The target is a carrier domain-containing protein from Actinomycetes.

Target sequence: MNERVSEPVSLRVSAEQAEADIADVLFAEVADLDGQADLRDQGMDSVRVMELVERWRSAGVENLDYPALAEDQRLTRWLAVLAELQSPTDGADVPTG

Starting nanobody, numbered sequentially along the chain: QVQLQESGGGLVQAGSSLRLACAATGSIFNIEVMGWYRQAPGKQRGMVAIIAANGKTAYADSVKGRFTISRDNAKNTVYLQMNSLKPEDTATYYCHAHEDYKVGGTWRYGNYWGQGTQVTVSS

All structures and outcomes here are computed, and none has been confirmed by experiment.

Trial 1. The binder's A58, in CDR2, rests against the target's helical E54. What does A58→K do?

Prediction: Binding is weaker. Lysine forms salt bridges with target E51 and E54 and touches M50, but binder M47 loses target R57. The exposed charge pairs may not repay that disturbance.

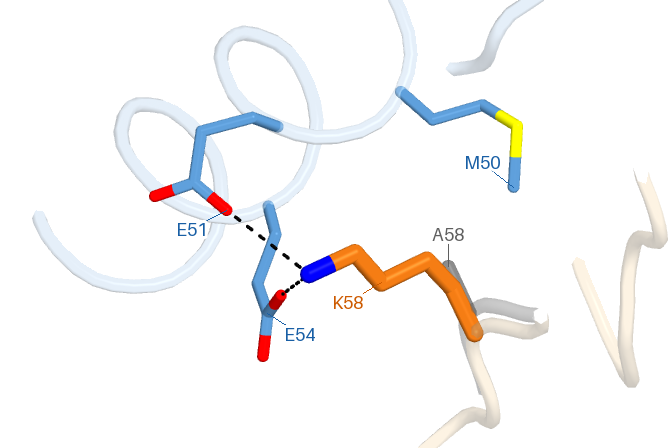
A58→K beside M50, E51 and E54, with the old side chain gray, the new one orange and target residues blue. In every panel, a dashed line is a polar contact in that particular model; the text follows the consensus of the predictions, so the two can differ.

Trial 2. N111, in CDR3, grazes the target's A70 and E71. How does N111→V fare?

Prediction: The complex is greatly destabilized. Valine makes no steady contact, and binder M47 loses target R57. A branched, nonpolar residue may suit this spot poorly, though the contacts hardly explain so large an effect.

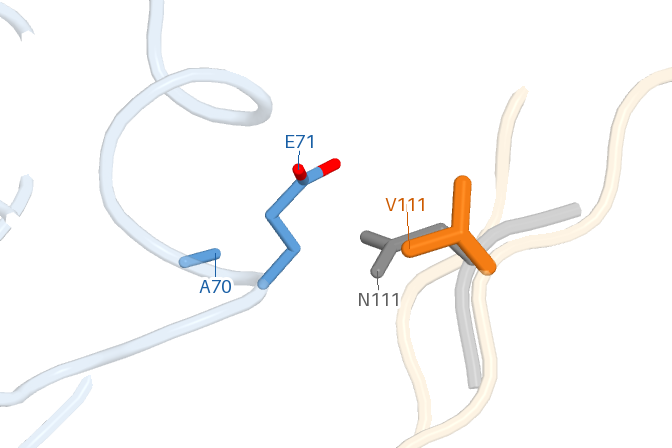
N111→V near target A70 and E71.

Trial 3. CDR3's D100 forms a salt bridge with target R40. What follows from D100→E?

Prediction: Binding is stronger. Glutamate keeps the bridge and also lies against R40, probably because its extra methylene gives more reach. This becomes the working design.

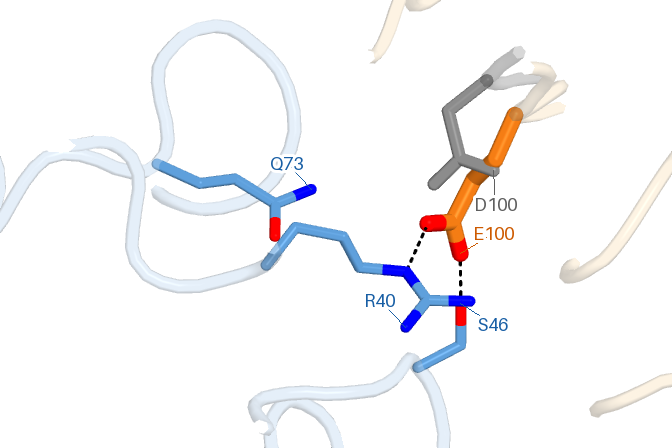
D100→E with target R40, S46 and Q73.

Trial 4. I51, in CDR2, only brushes target M50. What happens with I51→Y?

Prediction: The mutation destabilizes the complex. Tyrosine finds no lasting partner, and binder M47 parts from target R57. The ring may disturb the nanobody's own packing.

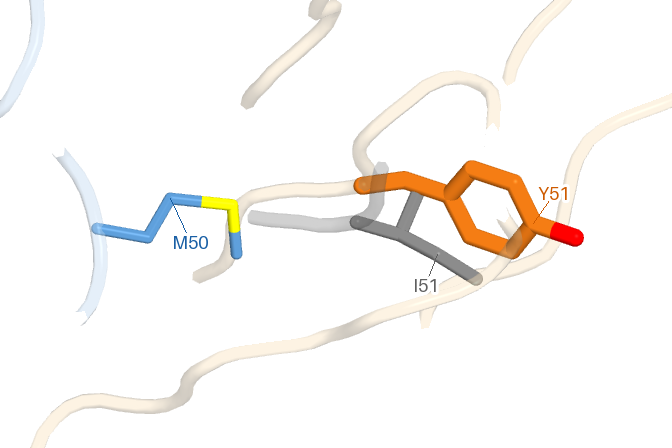
I51→Y near target M50.

Trial 5. CDR1's V33 contacts target Y66, while in CDR2, N54 skims target V47 and T57 skims M50 and E54. What does V33→T + N54→D + T57→I do?

Prediction: Binding is much weaker. T33 still meets Y66, but D54 and I57 hold no steady contact. The binder shifts, gaining contacts with target D45, E62 and N63 while losing some with M50, R57 and D65. No single mutation can be blamed.

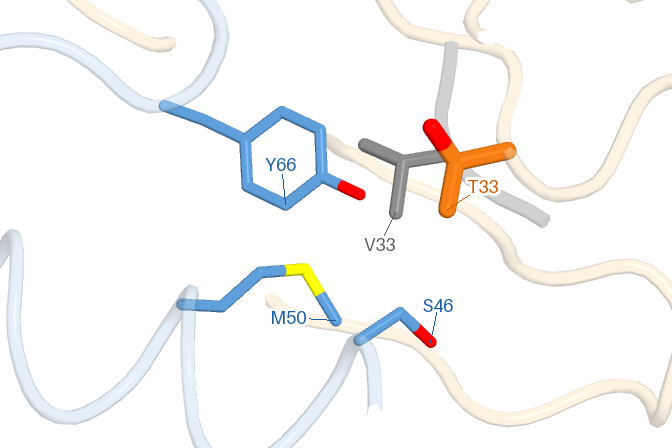
V33→T with target S46, M50 and Y66.

Trial 6. CDR2's A52 sits against target M50. How does A52→R fare?

Prediction: The complex is severely destabilized, and the binder cannot be placed reliably. Plausibly, a long, charged side chain has no room against this hydrophobic patch.

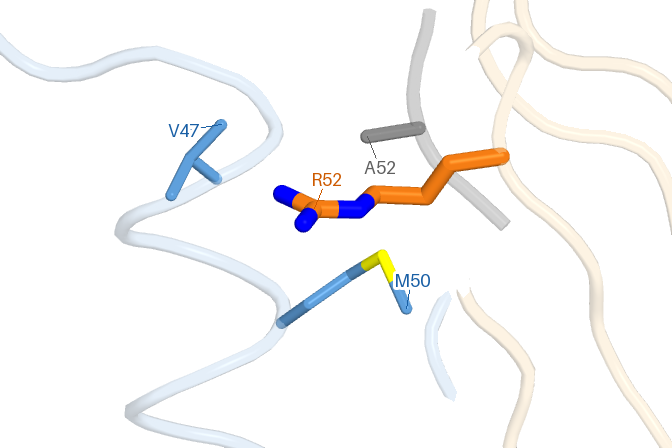
A52→R near target V47 and M50.

Trial 7. The binder's A58 still touches target E54. What is the effect of A58→L?

Prediction: The mutation stabilizes the complex and joins the working design. Leucine contacts both V53 and E54 on the target helix. Given lysine's result, covering nonpolar surface seems more useful here than pairing charges.

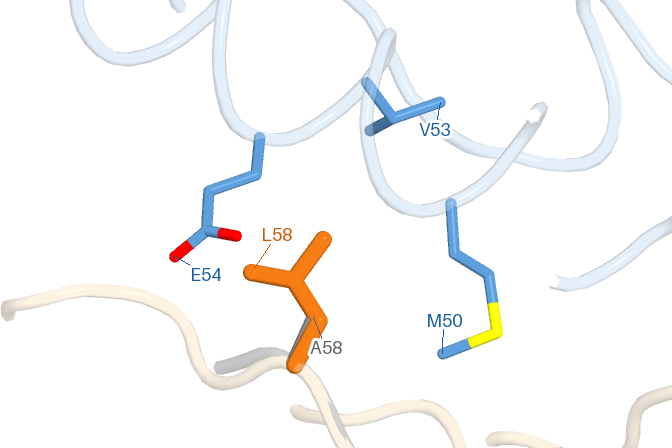
A58→L with target M50, V53 and E54.

Trial 8. In the working design, N111 now lies against target E71. What does N111→S change?

Prediction: Binding is about the same, so N111 stays. Serine only grazes E71. Compared with valine, a small polar residue appears easier to accommodate beside this acid.

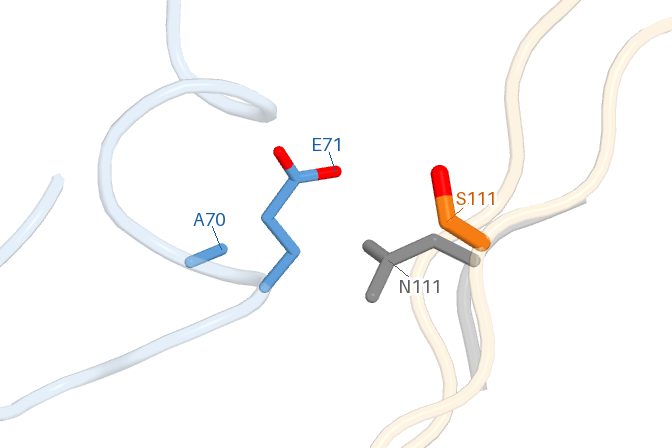
N111→S near target A70 and E71.

Trial 9. In CDR3, H96 touches target P67, E100 pairs with R40 and hydrogen-bonds to S46, and Y109 hydrogen-bonds to D38 and touches Q73. What follows from H96→Q + E100→V + Y109→W?

Prediction: Binding weakens sharply. Q96 and V100 scarcely reach P67 and R40. W109 turns to target E71, bonding to its backbone, while binder N111 loses that residue. Removing the salt bridge may contribute, but the effects cannot be separated.

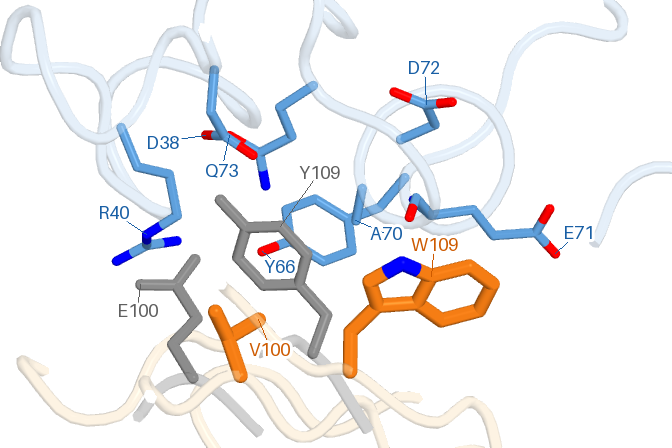
Y109→W + E100→V with target D38, R40, E71 and Q73.

Trial 10. The binder's V33 contacts target M50 and Y66, K56 in CDR2 lies along V47 and M50, and E100 engages R40 and S46. How does V33→I + K56→A + E100→L fare?

Prediction: The complex is far less stable. I33 adds target S46, but A56 retains only a faint touch on M50, and L100 meets R40 without a salt bridge. Lost charge pairing and reduced hydrophobic cover are both plausible causes.

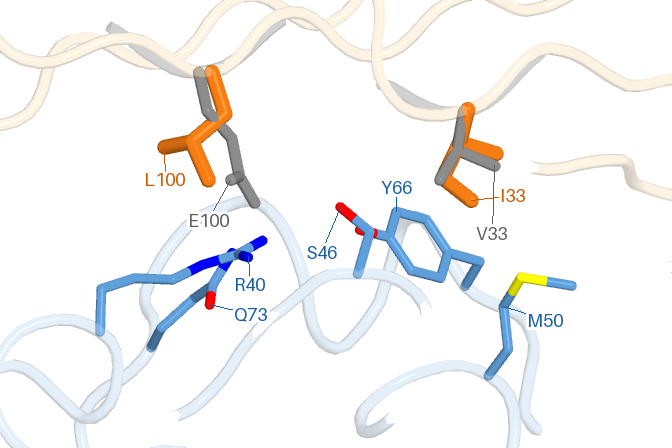
V33→I + E100→L with target R40, S46, M50 and Y66.

Trial 11. CDR1's E32 makes glancing contact with target S46. What does E32→D do?

Prediction: Stability is essentially unchanged, and E32 stays. Aspartate rests against S46 and hydrogen-bonds to target Y66, while binder N111 loses E71. These changes may offset each other.

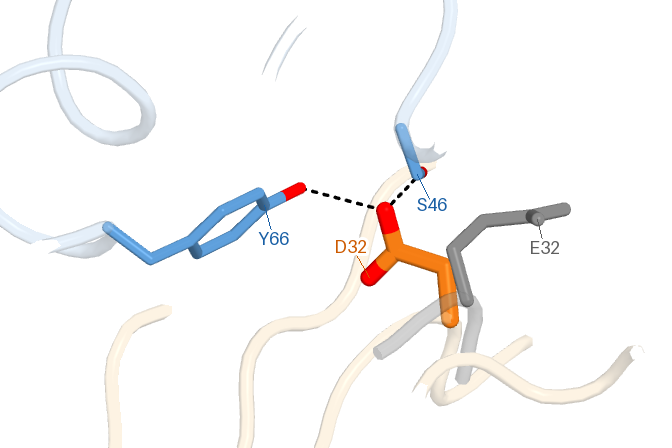
E32→D with target S46 and Y66.

Trial 12. CDR2's I50 nestles against target M50 and Y66. What happens with I50→F?

Prediction: Binding is far weaker. The ring contacts target D65, Y66 and P67 but leaves M50, and the binder's framework W113 loses P67. Despite new hydrogen bonds elsewhere, phenylalanine seems the wrong shape to span M50 and Y66.

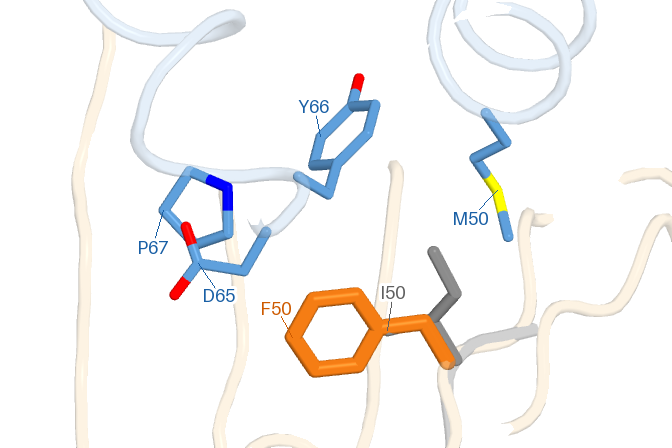
I50→F with target M50, D65, Y66 and P67.

Trial 13. CDR3's H98 leans on the target's helical Y66 and A70. What is the effect of H98→V?

Prediction: Binding holds level, and the mutation is not kept. Valine preserves both contacts, suggesting that histidine's ring is dispensable.

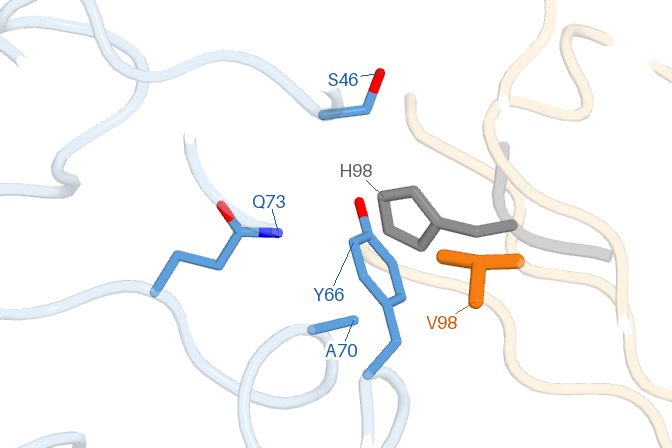
H98→V with target S46, Y66, A70 and Q73.

Trial 14. With H98 still against target Y66 and A70, what does H98→N do?

Prediction: Stability is comparable, so H98 remains. Asparagine keeps only Y66, while binder E100 trades its hydrogen bond to target S46 for bonds to Y66 and Q73. Position 98 appears to tolerate polar and nonpolar residues alike.

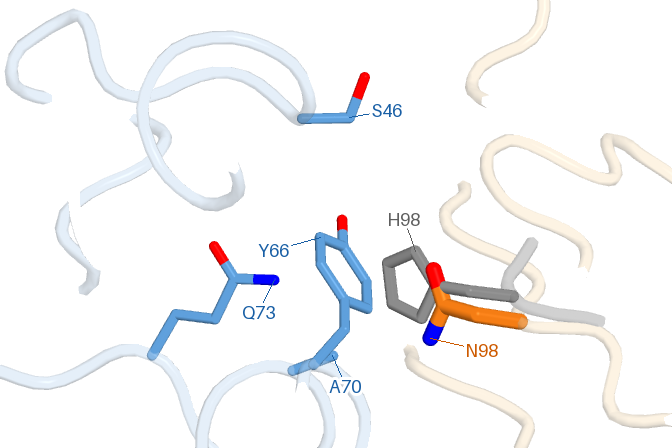
H98→N with target S46, Y66, A70 and Q73.

Trial 15. The binder's K56 contacts target V47 and M50, H98 contacts Y66 and A70, and N111 contacts E71. How does K56→R + H98→F + N111→S fare?

Prediction: Binding is little changed, and the set is not kept. R56 preserves lysine's contacts, F98 extends to E71, and S111 hydrogen-bonds to E71. Binder E32 replaces E100 in bonding to target S46. The contacts do not explain why the additions bring no net gain.

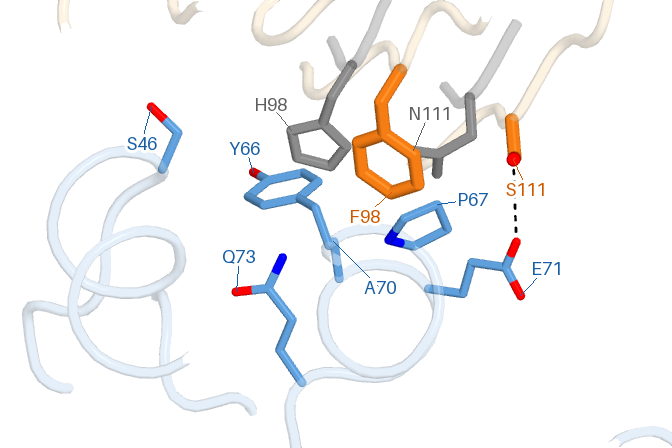
H98→F + N111→S with target Y66, A70 and E71.

Trial 16. The binder's H98 and N111 have those same partners, and Y109 hydrogen-bonds to target D38 and touches Q73. What follows from H98→F + Y109→G + N111→S?

Prediction: Binding is stronger, and all three mutations enter the working design. F98 covers target Y66, A70 and E71, S111 hydrogen-bonds to E71, and G109 makes no steady contact. Binder E100 switches from S46 to Q73, and K102 gains a salt bridge with target D41. Removing tyrosine may let CDR3 settle more comfortably, but trial 15 also differs at position 56, so glycine's share is uncertain.

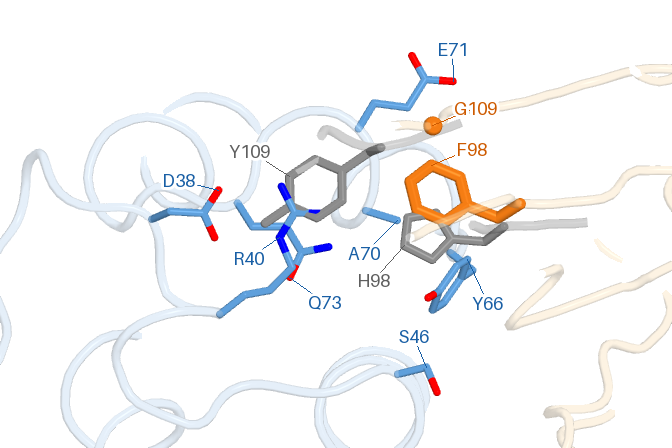
H98→F + Y109→G with target D38, Y66, A70, E71 and Q73.

The best design overall carries A58→L + H98→F + D100→E + Y109→G + N111→S. Its interface is modelled with confidence, and its predicted binding is much stronger than the starting nanobody's.

Final sequence: QVQLQESGGGLVQAGSSLRLACAATGSIFNIEVMGWYRQAPGKQRGMVAIIAANGKTLYADSVKGRFTISRDNAKNTVYLQMNSLKPEDTATYYCHAFEEYKVGGTWRGGSYWGQGTQVTVSS

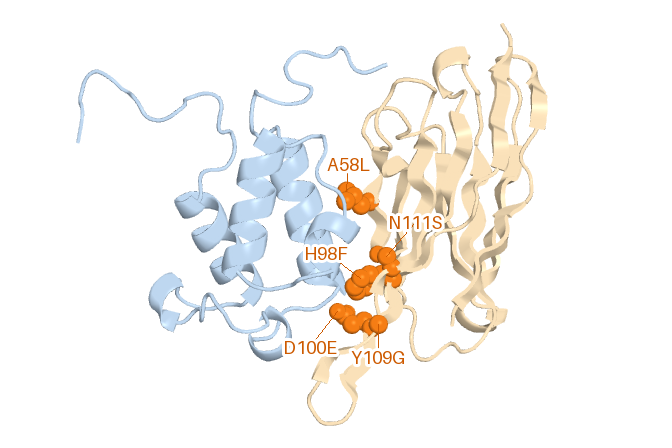
The final complex, with the target pale blue, the binder pale orange and side chains that differ from the start as orange spheres.

The predictions favor a binder that fits the target's nonpolar helical surface closely. Binder V33, I50 and K56 cover target V47, M50 and Y66 between them, and leucine at 58 adds V53. Binder Y37, H96 and W113 surround target P67. Position 98 accepts varied side chains against Y66, with phenylalanine in the best combination.

Along the polar edge, the predictions favor glutamate at binder position 100 facing target R40, with K102 and W107 engaging D41 and E32 bonding to S46. Serine or asparagine suits position 111 beside target E71, and 109 can be glycine, at least alongside F98 and S111.

They argue against aromatic rings at binder positions 50 and 51, arginine at 52, lysine at 58 and valine at 111. Both combinations that replace E100 with a nonpolar residue also weaken predicted binding, so its negative charge is probably worth keeping.